Interviewer: The target is the XRE-family HTH domain of a Paenibacillus DNA-binding transcriptional regulator: MKNTDIQVLVGAKLRYLRKIKGLSQKEAAERVGVTDVYWGAVERGSRNLSIQSLGKLASALEVTVWELFRFEELEIDTEIHEKRQVAQIAHSLLLTRSLGESKMALDVLRRIFETLDNEKKIK

The starting antibody Fv, with heavy (HC) and light (LC) chains each numbered sequentially, is: VH: QVQLVQSGAEVKKPGASVKVSCKASGYTLKRALLHWVRQAPGQGLEWIGEFVPSLDNANYNEKFKSKATMTVDTSTNTAYMELSSLRSEDTAVYYCASFYNSEDGDLESYWGQGTLVTVSS VL: DIQMTQSPSSLSASVGDRVTITCSASSSVNDVYWYQQKPGKAPKLLIYDASTLQSGVPSRFSGSGSGTDYTFTISSLQPEDIATYYCQQNDSAPFTFGQGTKVEIK

In silico complex, binder last:
């Protein structure tokens, strides 16, 4: 992935999150003290921003910097989106458990998938 | 009474440094974008860099990255550019320019009057 | 670096003439500015975003274009329009200027 590709993706995510908040480019720009033309340039990926600058932009939209790098909401395929949501829930559940409990849960999941894979071989 | 006023002309010897100031009146630089541009005698315009005070973000022309340092003092509403290791080819008029959105939403652009820096032995 | 090539480098026209200056980018850009600079003065922004006139700029000035090819037009040249005109791309650092076009009255 080229550096310009990541700037374009982050810019597109910034645009998505701004629209979810119901903000115009002018309103978002005002929150950080830049011009609407500059904000538009950032959304197009035409500015190389420091991590500090990304933090200030994220704060203006009331999101974390991590959310600026989650590009899955830019995809149209609804099945892929739903599978990622399920995976995220599973990830969060495992993190609340002890290591032993998480390993046990993983073993159970593996057994379930093995059973399902064997059933696909049966007419 | 929106204006940018730059410091006066400077004559320097090769190897010296110079610091050009650019004081804004009528608006705050905290909400503006700053650009520095130079123009050698009889020549065209050359972009030096962009500084965004609200983001503390500098973007330099690579040609000037080891020569120029841009800062803004928001308490005095003054932008600065320091040029180091001056050479005769750095002789030019140096401009600061600010860009900001007015209350009406229009982009406004204000330029300082320019500062002549002459580098000669 | 994106090179901005202006054409022509100079021109001479009569009052009332239509004047056209072109600016060609070495690769595609989205954000082009046009400036007017009179002798001994700082540049003045006339047009941003390729076609948007700065507040207070006379309507005889216009800009158009996209991608690599941009055009600046003075629909009816006036004596006060004697100046050097510059394009600048403001999309990919370094934000390079064209070499300038000197406009004179015959």

Designer: Every structure and binding outcome here is computed, not measured.

Interviewer: First comes HC Asp56Trp/Asn101Tyr with LC Asp31Lys. Asn101 contacts target Thr35 and hydrogen-bonds to Asp36, while both binder aspartates only skim the target. Gain, loss or wash?

Designer: A large predicted loss, with no reliable docking. Tyrosine may be too bulky for the bonds to Asp36, and lysine may repel nearby target Arg44, but neither swap is isolated.

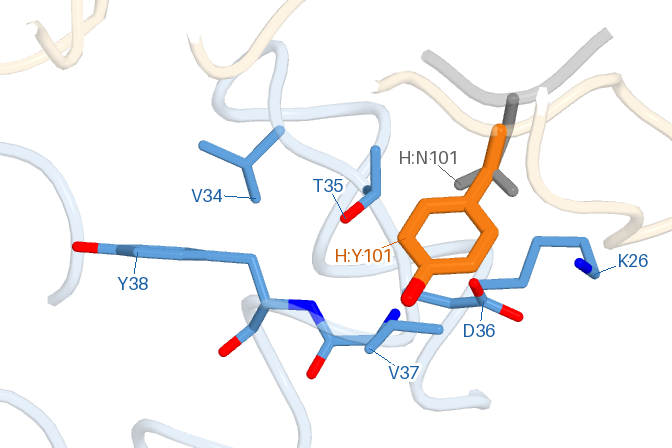
HC Asn101Tyr overlaid on the earlier pose near target Thr35 and Asp36, with the old side chain gray, the new orange and target residues blue. Only one of the repeated predictions is pictured each time, with dashes for its possible hydrogen bonds; the text counts only contacts that most of the models share.

Interviewer: In HC Leu55Thr/Asn57Thr/Phe99Leu, Leu55 lies against target Val34, Tyr38 and Lys56, Asn57 hydrogen-bonds to Ser53, and Phe99 grazes Thr35. Would this bind better or worse?

Designer: Far worse, by prediction, and the complex becomes uncertain. Threonine probably cannot fill leucine's largely nonpolar niche.

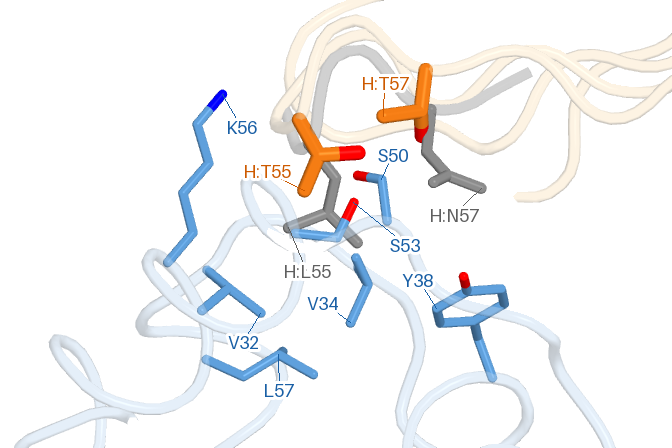
HC Leu55Thr/Asn57Thr overlaid on the earlier pose near target Val34, Tyr38, Ser53 and Lys56.

Interviewer: HC Lys30His/Leu55Gly/Asn101Gln changes that leucine and the Asp36 partner again, plus a lysine brushing target Gly33. Should it keep, gain or lose binding?

Designer: It is expected to lose a great deal, and finds no dependable position. Glycine leaves the niche empty, and glutamine's extra length may misplace the amide.

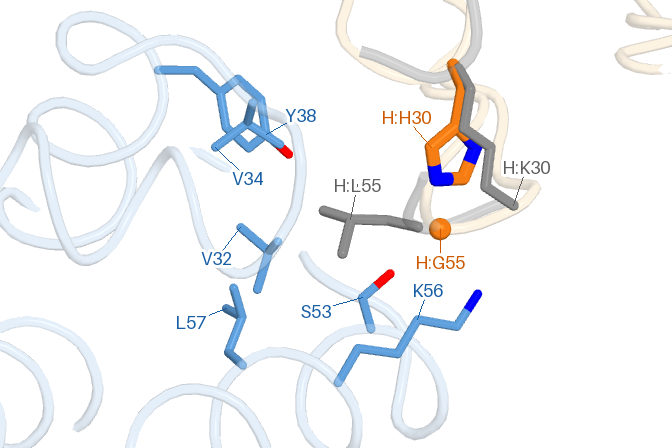
HC Leu55Gly/Lys30His overlaid on the earlier pose, with target Val34, Tyr38 and Lys56.

Interviewer: Is the interaction reinforced by HC Leu33Ile/Asn57His/Phe99Tyr? Leu33 rests against target Thr35 and Tyr38, and the other two are the Ser53 and Thr35 neighbors.

Designer: No, it is predicted to be badly undermined, without a trustworthy pose. Histidine's ring may not reproduce asparagine's bond to Ser53, though the cause is unresolved.

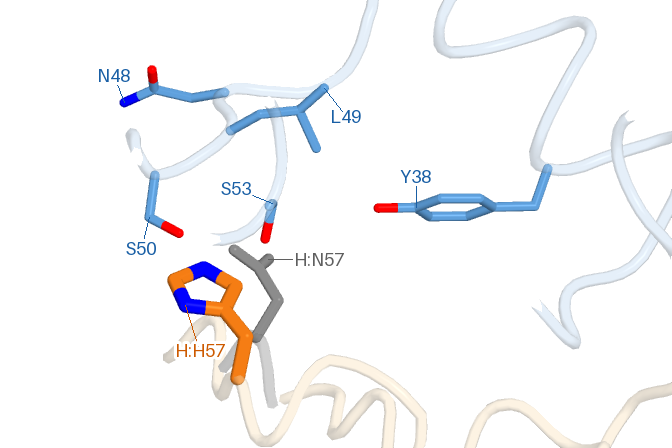
HC Asn57His overlaid on the earlier pose near target Ser50 and Ser53.

Interviewer: HC Leu33His/Asp56Tyr/Asn57Ser revisits two of those sites and replaces the aspartate skimming target Gln52 and Lys56. Does it improve or spoil binding?

Designer: It spoils predicted binding severely, leaving the placement unclear. Serine may fall short of Ser53, and histidine brings polarity to a nonpolar contact. The starting design remains the current lead.

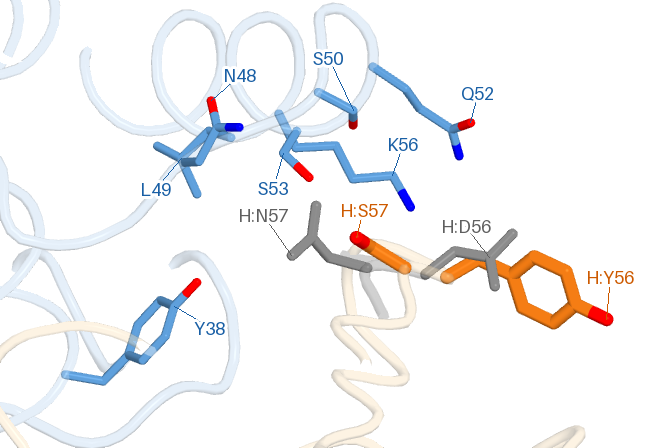
HC Asn57Ser/Asp56Tyr overlaid on the earlier pose near target Gln52, Ser53 and Lys56.

Interviewer: Next is HC Leu107Phe with LC Gln54Met. Leu107 contacts target Thr35, and Gln54 has no lasting contact. Gain, loss or wash?

Designer: A predicted gain, making this the current lead. Phe107 covers both Thr35 and Val37, although HC Asn101 loses its bond to the Asp36 backbone. Met54 makes no steady contact either, so the broader ring is the likelier cause, though the swaps come together.

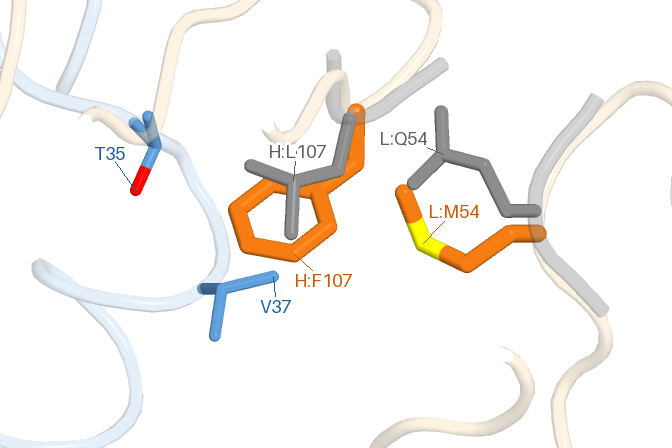
HC Leu107Phe and LC Gln54Met, with target Thr35 and Val37.

Interviewer: In HC Ala32Val/Ser54Phe/Asn101Ser, Ala32 grazes target Gly33, Ser54 hydrogen-bonds to the Val32 and Gly33 backbone, and Asn101 still bonds to Asp36. Better or worse?

Designer: Much worse in the model, with no convincing complex. Position 54 sits right against the target's backbone, where a ring probably cannot fit.

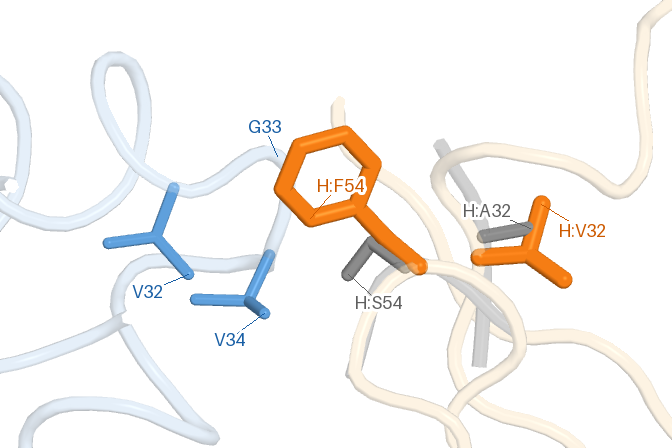
HC Ser54Phe/Ala32Val beside target Val32, Gly33 and Val34.

Interviewer: Take HC Glu50Asp with LC Tyr48Phe/Phe95Tyr. Glu50 touches target Tyr38 and forms a salt bridge with Arg47, Tyr48 meets Val37, and Phe95 lies along Arg47. Is binding kept, gained or lost?

Designer: It is predicted to drop sharply, and the docking is unreliable. All three swaps look conservative, but aspartate is one carbon shorter and may not reach Arg47.

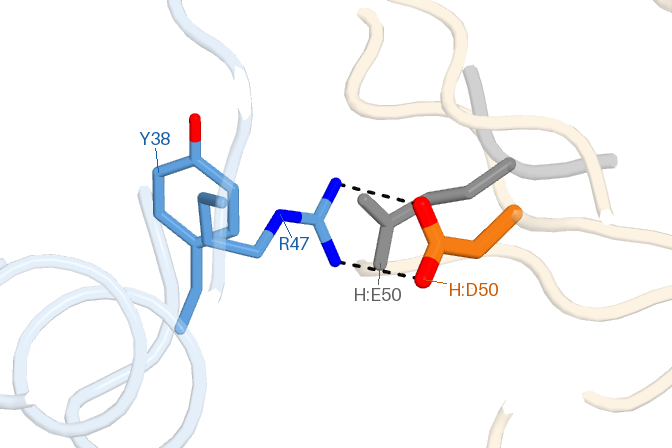
HC Glu50Asp beside target Tyr38 and Arg47.

Interviewer: HC Glu50Trp/Asn59Leu replaces the same glutamate and an asparagine skimming target Arg47 and Asn48. Does that reinforce the interaction?

Designer: No, it is expected to weaken greatly, again without a settled pose. Tryptophan cannot form the salt bridge. Both Glu50 mutants suggest that charge and reach matter, though each carries other swaps.

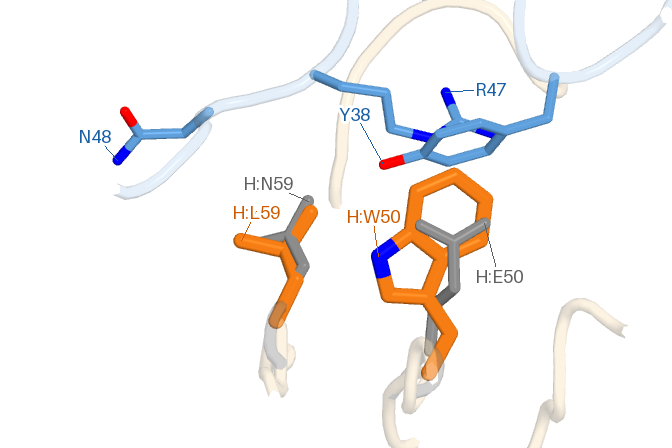
HC Glu50Trp/Asn59Leu overlaid on the earlier pose near target Tyr38, Arg47 and Asn48.

Interviewer: Now HC Ser54Ala with LC Asp31Glu/Asn90Leu. Ser54 makes those backbone bonds, Asp31 pairs with target Arg44 in the current lead, and Asn90 bonds to Arg47 through backbone and side chain. Improved or spoiled?

Designer: Improved, the prediction says, and this becomes the current lead. Ala54 gives up the hydroxyl's bonds but stays against Gly33 and keeps its own backbone bond to Lys56, while HC Leu55 gains contact with target Val32. Glu31 retains the salt bridge, and Leu90 keeps only the backbone bond. Snugger nonpolar packing may outweigh the lost bonds, but no single swap can take credit.

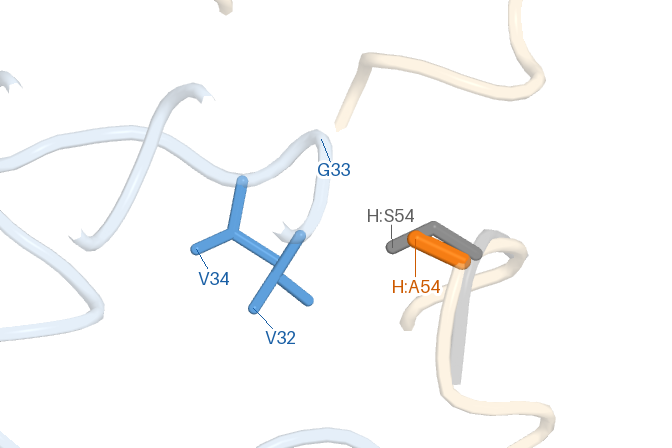
HC Ser54Ala beside target Val32, Gly33 and Val34.

Interviewer: In HC Leu55Ser/Asn59Arg/Phe99Ile, the leucine now touches target Val32, Val34, Tyr38, Ser53 and Lys56. The other two lightly touch Arg47 and Thr35, respectively. Gain, loss or wash?

Designer: A heavy predicted loss, with no credible docking. Like threonine and glycine, serine probably underfills leucine's niche. The new arginine could also repel Arg47.

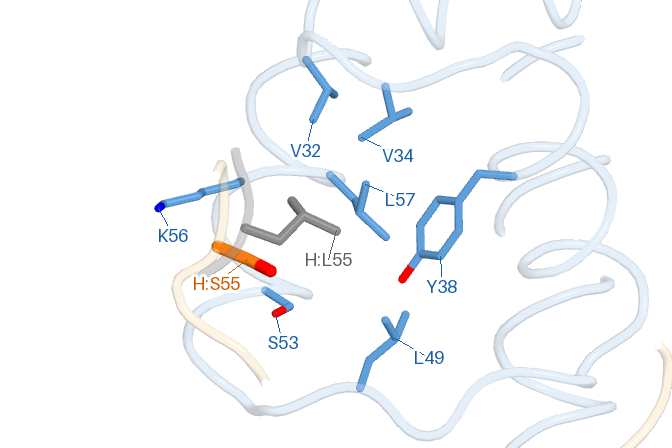
HC Leu55Ser overlaid on the earlier pose among target Val32, Val34, Tyr38, Ser53 and Lys56.

Interviewer: What about HC Leu33Val/Asn59Ala with LC Asp91Ser? Leu33 contacts target Thr35 and Tyr38, Asn59 skims Arg47 and Asn48, and Asp91 currently just grazes Ser46. Better or worse?

Designer: Better in the model, so it is the current lead. Val33 keeps only Tyr38, Ala59 has no lasting contact, and Ser91 bonds to Ser46 through its backbone. HC Leu55 and Asn57 lose backbone-mediated bonds to target Ser53 and Ser50, respectively. Smaller side chains may ease the fit, but the contacts don't clearly explain the gain.

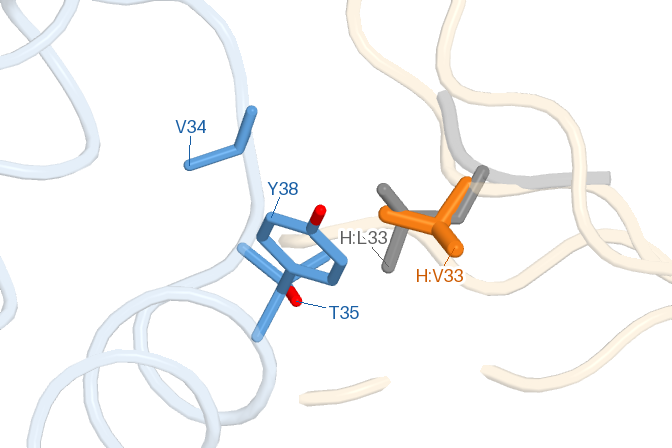
HC Leu33Val beside target Val34, Thr35 and Tyr38.

Interviewer: Consider HC Phe99Lys with LC Tyr33Trp/Asp49Gln. Phe99 brushes target Thr35, Tyr33 brushes Val37, and Asp49 skims Val37 and Arg44. Is binding kept, gained or lost?

Designer: It is expected to stay about the same, so the current lead stands. Trp33 meets Val37 more fully, while Lys99 and Gln49 remain marginal. Since lysine is tolerated at 99, the earlier losses involving that position may owe more to their companion swaps.

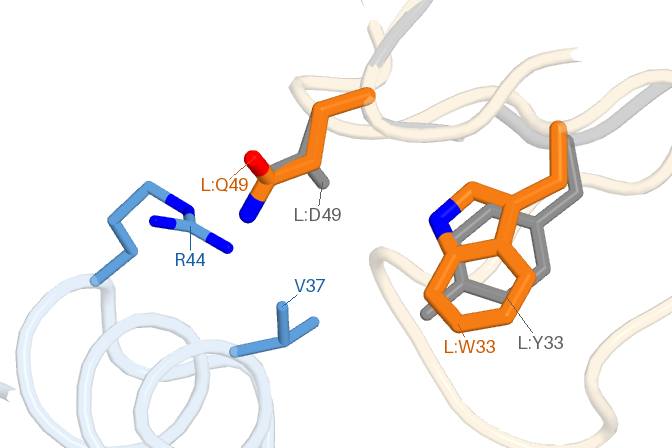
LC Asp49Gln/Tyr33Trp beside target Val37 and Arg44.

Interviewer: Is the interaction reinforced by HC Val33Ile with LC Ser91Asp? Val33 touches target Tyr38, and Ser91 has the backbone bond to Ser46.

Designer: No, it is likely left as is, and the current lead stays. Ile33 adds contact with Val34, while Asp91 loses the bond. These could cancel, or both could matter little. Isoleucine's tolerance here suggests it was not the main problem in the earlier Leu33Ile mutant.

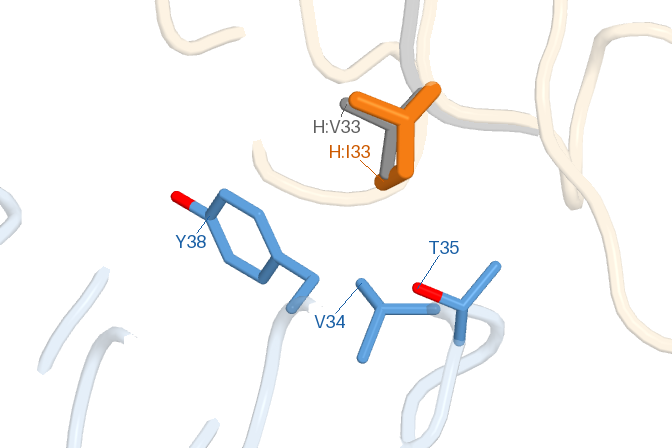
HC Val33Ile beside target Val34, Thr35 and Tyr38.

Interviewer: Which design comes out best overall?

Designer: The one carrying HC Leu33Val/Ser54Ala/Asn59Ala/Leu107Phe and LC Asp31Glu/Gln54Met/Asn90Leu/Asp91Ser. It has a confidently modelled interface and is predicted to bind far better than the start: VH: QVQLVQSGAEVKKPGASVKVSCKASGYTLKRAVLHWVRQAPGQGLEWIGEFVPALDNAAYNEKFKSKATMTVDTSTNTAYMELSSLRSEDTAVYYCASFYNSEDGDFESYWGQGTLVTVSS VL: DIQMTQSPSSLSASVGDRVTITCSASSSVNEVYWYQQKPGKAPKLLIYDASTLMSGVPSRFSGSGSGTDYTFTISSLQPEDIATYYCQQLSSAPFTFGQGTKVEIK

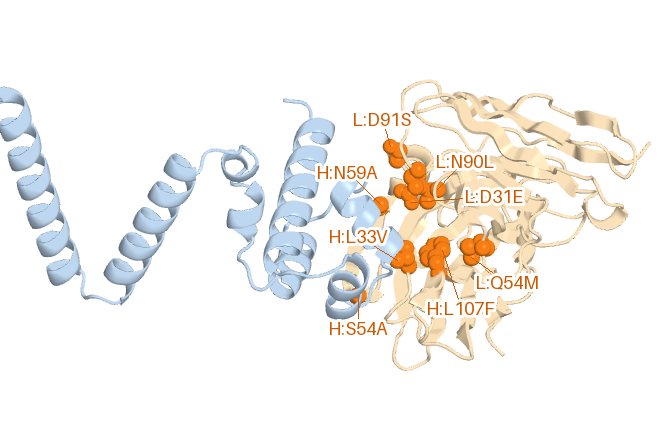
The final complex, with the target pale blue, the binder pale orange and side chains that differ from the start as orange spheres.

Interviewer: What does this target want from a binder?

Designer: The predictions favor nonpolar cover for target Val32, Val34 and Tyr38, supplied by HC Leu55, with Val52 and a valine or isoleucine at HC 33 also meeting Tyr38. They favor a small residue at HC 54 against Gly33, and aromatic rings at HC 107 and LC 48 over Val37.

Around that packing, target Arg47 pairs with HC Glu50 and lies against LC Phe95, Arg44 pairs with LC Glu31, and Glu30 pairs with HC Arg31. Asparagines at HC 57 and 101 supply hydrogen bonds to Ser53 and Asp36.

Because the swaps come in groups, the cautions are inferences. The predictions argue against shrinking HC Leu55, putting bulk at HC 54, shortening or neutralizing HC Glu50, replacing those two asparagines, or placing positive charge beside the target's arginines.